# Antibody Fv variants against the exodeoxyribonuclease 7 small subunit

A lysine in the target's N-terminal loop stood out in the starting complex, where both antibody chains met it and each offered it an aspartate. The rest of the site lay mostly on helices that mixed charged and hydrophobic side chains. The target was the exodeoxyribonuclease 7 small subunit from Cytophagales.

Target sequence: MENKALSYEQAIARIEEIVSLLETGEKGMDELSDLVKEASQLVKSCKAKLRMTEEEIAKALDEAEKLD

Starting design: VH: QVQLVESGGGVVRPGRSLRLSCAASGFTFSTYGMNWVRQAPGKGLEWVAYIRARSGDKYYRDSVKGRFTISRDDSKNTLYLQMNSLRTEDTAVYYCARDRSQSLSSSTLLGAMGVWGLGTTVTVSS VL: DIVMTQSPLSLSVTPGEPASISCRSSQSLQDDIGLNYLDWYLQKPGHSPQLLIYLGSLRLSGVPDRFSGSGSGTEYTLKISRVEAEDVGVYYCMQNFVNTDTFGQGTKLEIK

In silico complex, binder last:
């Protein structure tokens, strides 16, 4: 099923692009405020995904050690 | 300023055709996906069709497939809806709404219809 | 495809009191990084719809902070902490997770 959702890599690229837009200073104050909120949510989501992936890896490694 | 202006609505008999236009200004039209959303008198909002930027891929609600065609002319900053074989249940106000940009470099809101036109009225009656 | 169900379909609220509107989707609107592709729109009488909240909880600049969105997956809520006269209109949730967007039925908010 095709969807509009971003992958992790696309979310990172989007965060980087928002930072670039903020650095140029060409956007109005309301637009910049909305972009900052979006970037903040994307950063939170990417960080949470990384923590869950780290936990899954740690769990898998722990399970493998127990089988030895 | 960012603006969408619809036109082309009117009163027609069932079986006839109409073409709606939406003139866009104040943003880089060619990088944004675009939607048509309709609202029958006294009823809720109903999504009709979507066209992607760049690829031009088109998506329709089931009830209009084969009868309606969404299209765009990026050189004129204009979105279109060709409505053929019109039925009384197509009677509605038709809104043009800007979707998110297909360019990661855009300043648009992710996954949201943040810019709407004022609508154009289509009445299909005998 | 994705069916959006709002409740209640109608609310009558005393000014200054809270209001709460629920939205449920037939499928999860959450992507693999935890974003929820759910918008809230308000259509005031005689006007085009306007976006209030996107990604479930992100309030646009200019929208009063008495509006808040929450939820994830298949269940979402819009809350108004203290309803004011200018809040009257019809509220819609909408999913934009897939290319074929869908709206809820709408919730009409009136002042008692």
């Amino acid at each position: 099923m095709e969807n509009k959702a971003l992958s992790y890599e696309q979310a990172i690229a989007r965060i980087e692009e928002i930072v670039s837009l903020l650095e140029t200073g060409e956007k109005g104050m309301d637009e910049l405020s909305d972009l900052v909120k979006e970037a903040s949510q994307l950063v939170k989501s990417c960080k949470a995904k990384l923590r869950m992936t780290e936990e899954e890896i740690a769990k898998a490694l722990d399970e493998a050690e127990k089988l030895d | 300023q960012v603006q969408l202006v619809e036109s082309g609505g009117g009163v027609v008999r069932p079986g006839r055709s109409l073409r709606l236009s939406c003139a866009a200004s104040g943003f880089t039209f060619s990088t944004y996906g675009m939607n048509w959303v309709r609202q029958a008198p006294g009823k809720g909002l109903e999504w009709v069709a979507y066209i992607r930027a760049r690829s031009g891929d088109k998506y329709y609600r089931d009830s209009v497939k084969g009868r309606f065609t969404i299209s765009r002319d990026d050189s004129k900053n204009t979105l279109y809806l060709q409505m053929n074989s019109l039925r009384t249940e197509d009677t509605a106000v038709y809104y043009c709404a800007r979707d998110r940009s297909q360019s990661l470099s855009s300043s648009t809101l992710l996954g949201a219809m943040g810019v709407w036109g004022l609508g154009t009225t289509v009445t299909v009656s005998s | 495809d994705i069916v959006m169900t709002q409740s209640p379909l109608s609310l009558s609220v005393t000014p200054g009191e809270p209001a709460s509107i629920s939205c449920r989707s037939s499928q999860s609107l959450q992507d693999d990084i935890g974003l929820n592709y759910l918008d809230w729109y308000l259509q005031k009488p005689g006007h085009s719809p306007q976006l209030l909240i996107y990604l479930g909880s992100l309030r646009l600049s200019g929208v009063p902070d008495r509006f808040s969105g929450s939820g994830s997956g298949t269940e979402y809520t819009l809350k108004i902490s203290r309803v004011e006269a200018e809040d009257v209109g019809v509220y819609y949730c909408m999913q934009n997770f897939v290319n074929t967007d869908t709206f809820g039925q709408g919730t009409k908010l009136e002042i008692k």

All structures and binding effects described here were computed, and none was measured. Numbering is sequential along each chain, with binder residues marked VH or VL and unmarked residues belonging to the target.

## Trial 1: VH D99Y + VH S107N

VH D99Y + VH S107N was favored by the calculation over the start and became the running best. VH Y99 hydrogen-bonded to K4 in place of the aspartate's salt bridge, and VH N107 gave up the serine's packing against K27. Nearby in CDR-H3, VH R100 gained a salt bridge to E38, while VH S101 and the VH Q102 backbone bonded to R14. These gains may have outweighed the losses, which included VL Y54's bond to E38.

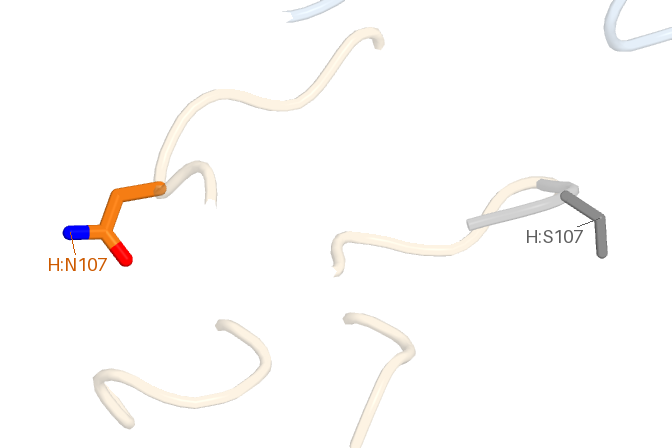
VH S107N, with the old binder laid onto the new pose, the old side chain gray and the new one orange; target residues, blue in other close-ups, are too distant to appear. Only one of the repeated predictions is pictured each time, with dashes for its possible hydrogen bonds; the text counts only contacts that most of the models share.

## Trial 2: VH S101H + VH L104D + VL Y37L

By the model, VH S101H + VH L104D + VL Y37L was far less likely to bind than the running best. No reliable pose emerged. Previously, VH S101 had hydrogen-bonded to R14, VH L104 had packed against E17 and L21, and VL Y37 had rested on A5 while bonding to the L6 backbone. An aspartate beside E17 could have been repelled, and leucine lacks tyrosine's hydroxyl.

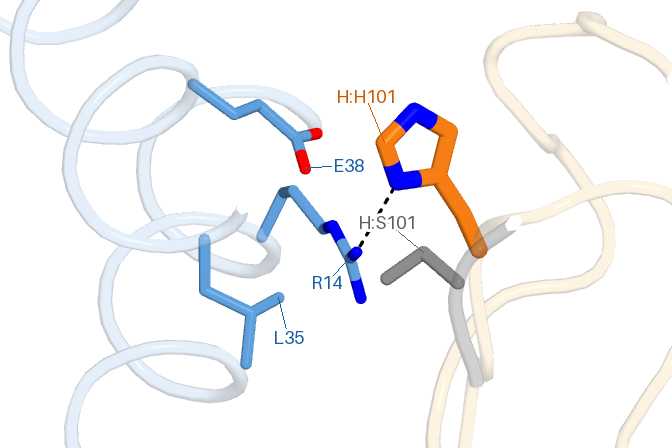
VH S101H with target R14, L35 and E38.

## Trial 3: VH L104F + VL Y37W + VL N99I

The calculation disfavored VH L104F + VL Y37W + VL N99I. VH F104 kept the leucine's contacts, and VL I99 added packing against E2 and K4 and a backbone bond to E2, which VH R52 and VH Y59 also engaged. VL W37 lay against A5 and L6 but lost the hydrogen bond to the L6 backbone, perhaps a greater cost than the new contacts could repay.

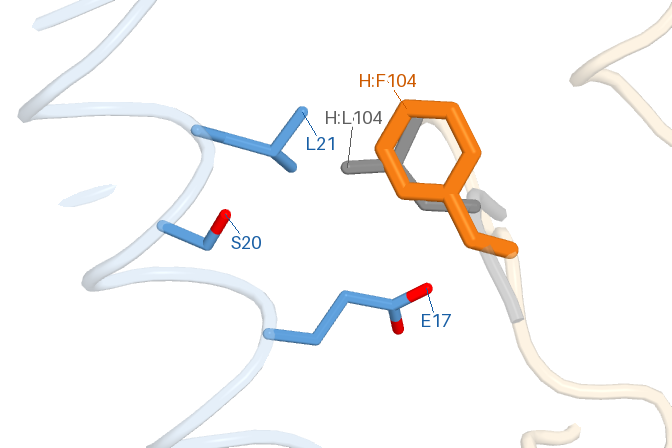
VH L104F beside target E17, S20 and L21.

## Trial 4: VH S103N + VL L58E

VH S103N + VL L58E was strongly disfavored by the calculation. VH N103 only grazed R14, as the serine had grazed E17. VL E58 still packed against Q41, but brought a negative charge to a helix already bearing D34 and E38. The VH R100 salt bridge to E38, the VH L104 backbone bond to E17 and VL L35's packing against L42 all disappeared. New contacts with E31 and S7 suggested a shifted pose.

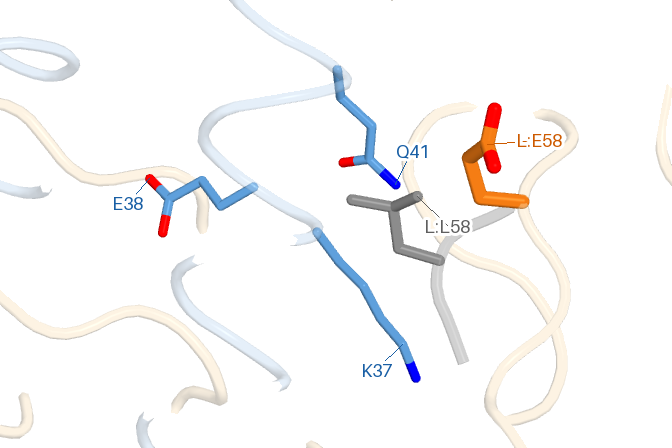
VL L58E with target K37, E38 and Q41.

## Trial 5: VH Y99D + VH R100Q + VH Q102G

With VH Y99D + VH R100Q + VH Q102G, the model rated binding less likely. The restored VH D99 made no lasting contact with K4, and VH Q100 traded the E38 salt bridge for a hydrogen bond to D34. VH G102 kept the backbone bond to R14 but had no side chain for L21 or K27. VH S101 also switched from R14 to E38, so CDR-H3 appeared to loosen its hold on the R14 helix.

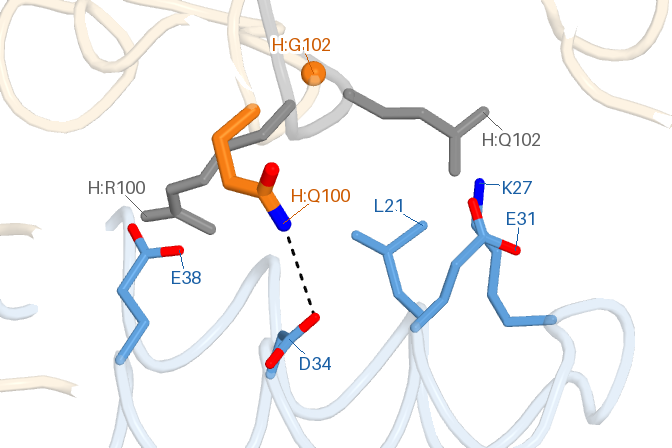
VH Q102G and VH R100Q among target L21, K27, E31, D34 and E38.

## Trial 6: VL D31S + VL N96D

The calculation favored VL D31S + VL N96D, and both substitutions were carried forward. VL S31 only brushed A5 and L6, whereas the aspartate had packed against A5, and VL residue 96 stayed at the fringe of K4. Moving a negative charge toward that lysine may have helped, but the contacts did not explain the gain.

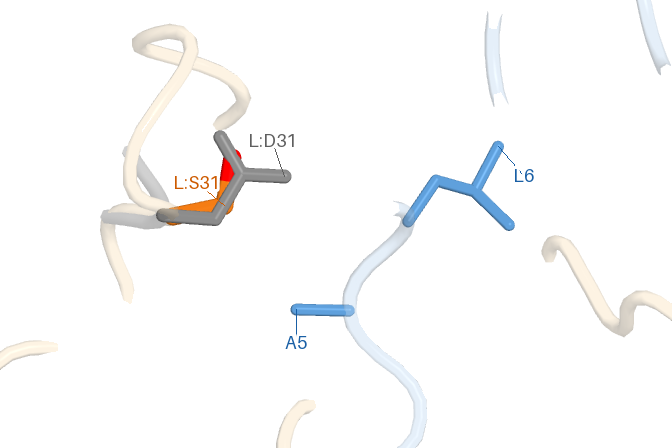
VL D31S next to target A5 and L6.

## Trial 7: VH L109Q + VL L35F

VH L109Q + VL L35F left the design much less likely to bind, by the model. VH residue 109 hardly met K4 in either form. VL F35 kept the leucine's packing against L42 and S45 and added Q41, while VL F97 gained a backbone bond to A5. These contacts gave no evident reason for the setback.

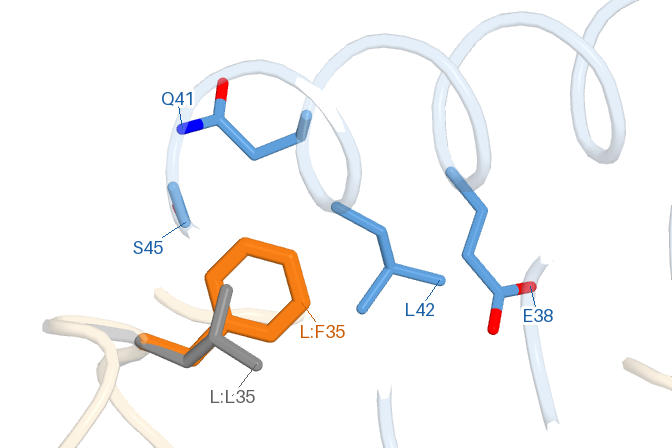
VL L35F against target E38, Q41, L42 and S45.

## Trial 8: VL L35V + VL Y54V

The pair VL L35V + VL Y54V was heavily disfavored by the calculation. The shorter VL V35 scarcely reached L42 and S45, and VL V54, in the framework, lost the tyrosine's hydrogen bond to the D34 backbone. VH Y50 left K4, and VL S61 lost its bond to S33. A new salt bridge from VL D96 to K4 apparently could not offset the thinner coverage of the helix.

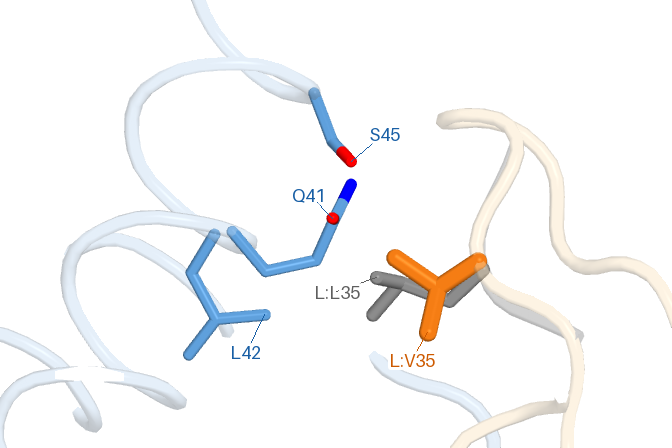
VL L35V with target Q41, L42 and S45.

## Trial 9: VH S101E + VL D32Y + VL Y37V

For VH S101E + VL D32Y + VL Y37V, the model found binding far less likely. The pose was too uncertain to assign contacts. VL D32 had been marginal to K49, but the other two positions had supplied hydrogen bonds. Valine could not reproduce the bond to L6, and glutamate, though complementary to R14, may have been too long or too near E38.

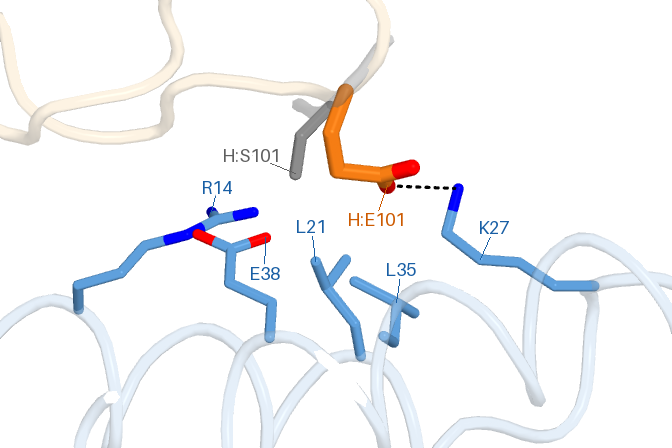
VH S101E with target R14, L21, K27, L35 and E38.

## Trial 10: VH R52E + VL I33S

The calculation strongly disfavored VH R52E + VL I33S. Neither residue at VH position 52 made a persistent contact. VL I33 had packed against Y8, S45 and K49, whereas VL S33 bonded to the L6 backbone, as VL S31 now did too. Losing that nonpolar bridge between helices was a plausible cause, although the charge reversal could also have mattered.

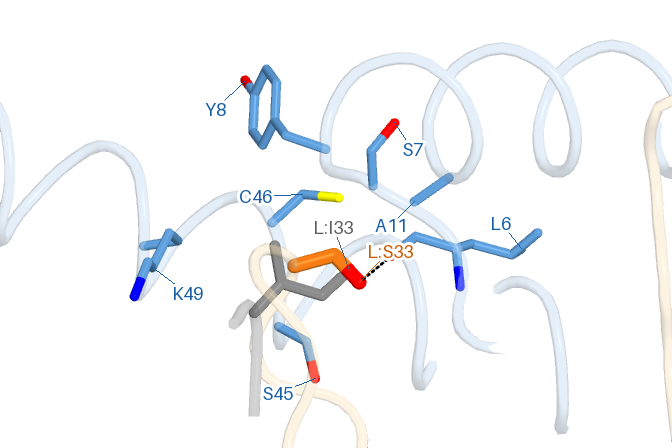
VL I33S amid target L6, S7, Y8, A11, S45, C46 and K49.

## Trial 11: VH N107D + VH L110V + VL S61P

VH N107D + VH L110V + VL S61P was more likely to bind, by the model, and became the running best. VH residue 107 stayed off the target, and VH V110 gave up packing against L6 and E38. VL P61 sat against D30 and D34 without the serine's hydrogen bonds. Meanwhile, VH R100 added a salt bridge to D34, and VL Y54 packed against that aspartate and bonded to its side chain instead of its backbone. Closer engagement of D34 may explain the gain.

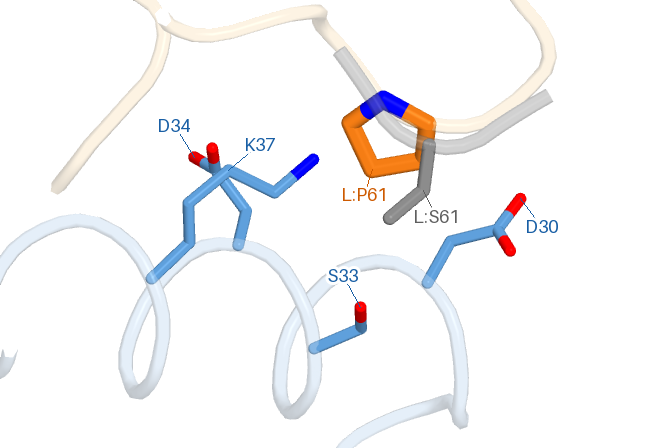
VL S61P beside target D30, S33, D34 and K37.

## Trial 12: VH S101R + VL Y54D

Modelled binding became far less likely with VH S101R + VL Y54D. VH R101 formed a salt bridge to E38, but VH R100 lost its own, and the serine's hydrogen bond to R14 gave way to a close approach of like charges. VL D54 lost both tyrosine contacts with D34 and may have been repelled by it.

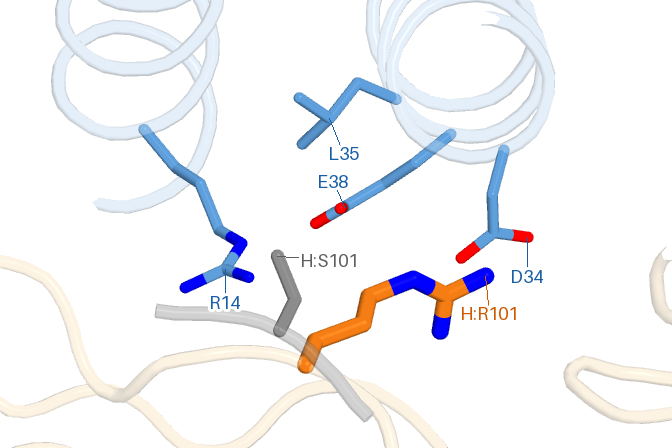
VH S101R with target R14, D34, L35 and E38.

## Trial 13: VH Y59I + VL L35W + VL F97W

VH Y59I + VL L35W + VL F97W was sharply disfavored by the calculation. The complex could not be placed with confidence. VH Y59 had only skimmed M1, but VL L35 had fitted against L42 and S45, and VL F97 had paired its backbone with K4 and A5. Two tryptophans may have crowded this region.

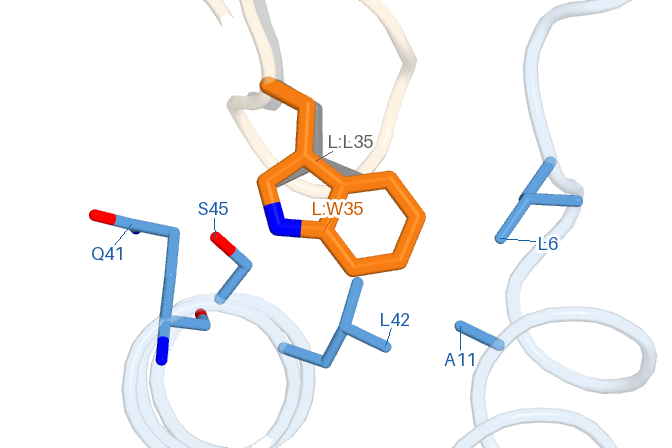
VL L35W, laid onto the earlier design's pose, with target L6, A11, Q41, L42 and S45.

## Trial 14: VH S103K + VL Y37S

The model judged VH S103K + VL Y37S much less likely to bind. VH K103 turned a glancing contact with E17 into a salt bridge, while VL S37 lost both the packing against A5 and the bond to L6. The missing tyrosine probably outweighed the added charge pair.

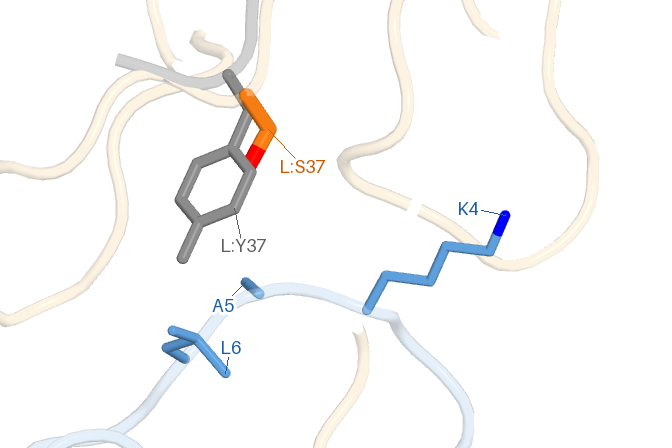
VL Y37S with target K4, A5 and L6.

## Trial 15: VH Y32V + VH L109F

VH Y32V + VH L109F was about as likely to bind as the running best, by the model, and was not kept. VH V32 lost a faint contact with E31, and VH F109 packed against K4 where the leucine had merely brushed L6. VL F97 and VL N99 lost bonds to the A5 and E2 backbones, respectively, possibly cancelling any benefit.

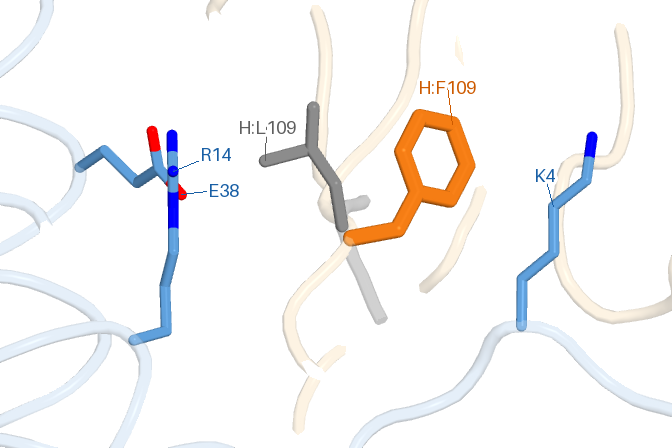
VH L109F near target K4, R14 and E38.

## Trial 16: VL Y37F + VL R59S

The calculation heavily disfavored VL Y37F + VL R59S. VL S59 preserved the backbone bond to K37, and VL F37 packed against A5 and L6 but could not bond to the L6 backbone. This pointed to the tyrosine hydroxyl, consistent with every other replacement there, though removing the arginine's charge may have contributed.

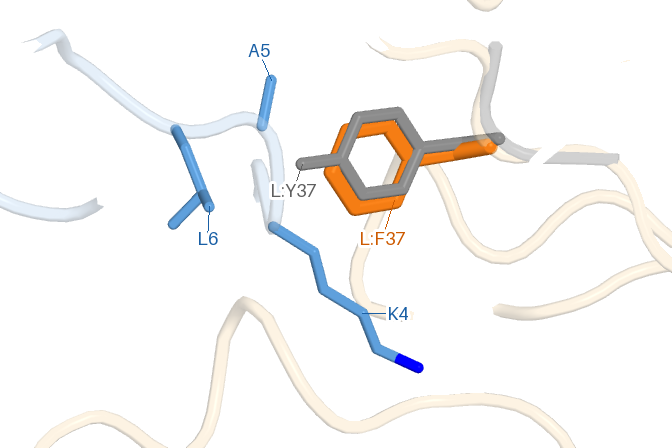
VL Y37F beside target K4, A5 and L6.

## The overall best and what the target wants

The best design came from trial 11 and carried VH D99Y + VH S107D + VH L110V + VL D31S + VL S61P + VL N96D. By the model, it was far more likely to bind than the start, and its interface was predicted with confidence.

Final design: VH: QVQLVESGGGVVRPGRSLRLSCAASGFTFSTYGMNWVRQAPGKGLEWVAYIRARSGDKYYRDSVKGRFTISRDDSKNTLYLQMNSLRTEDTAVYYCARYRSQSLSSDTLVGAMGVWGLGTTVTVSS VL: DIVMTQSPLSLSVTPGEPASISCRSSQSLQSDIGLNYLDWYLQKPGHSPQLLIYLGSLRLPGVPDRFSGSGSGTEYTLKISRVEAEDVGVYYCMQDFVNTDTFGQGTKLEIK

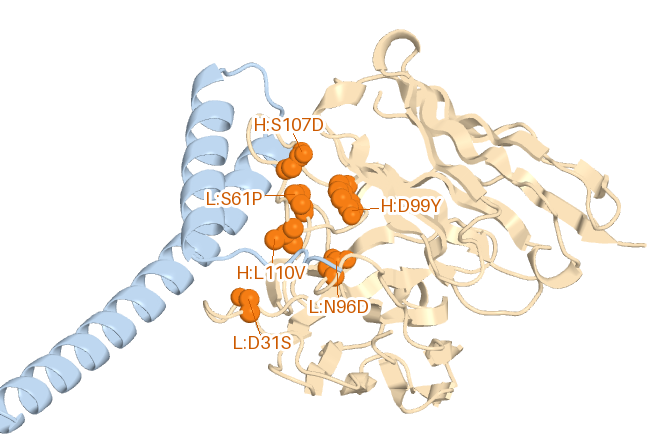
The final complex, with the target pale blue, the binder pale orange and side chains that differ from the start as orange spheres.

Because no substitution was tried alone, preferences at single positions remain inferences. At the N-terminal loop, the predictions favored surrounding K4 with VH Y50, VH Y99 and VL D101, and holding the target backbone through the VL F97 backbone and the VL Y37 hydroxyl. On the helices, they favored medium-sized aliphatic side chains: VL I33 against Y8 and K49, VL L35 against L42 and S45, VL L58 against K37 and Q41, and VH L104 against E17 and L21. The preferred polar arrangement placed the small VH S101 at R14, VH Q102 between R14 and L21, and the positive VH R100 across D34 and E38, with VL Y54 and VL P61 also covering D34.

The predictions disfavored designs that replaced VL Y37 or VL Y54, enlarged or shortened VL L35, made VL I33 or VL L58 polar, or put a larger or charged residue at VH position 101. Extra contacts elsewhere did not rescue them.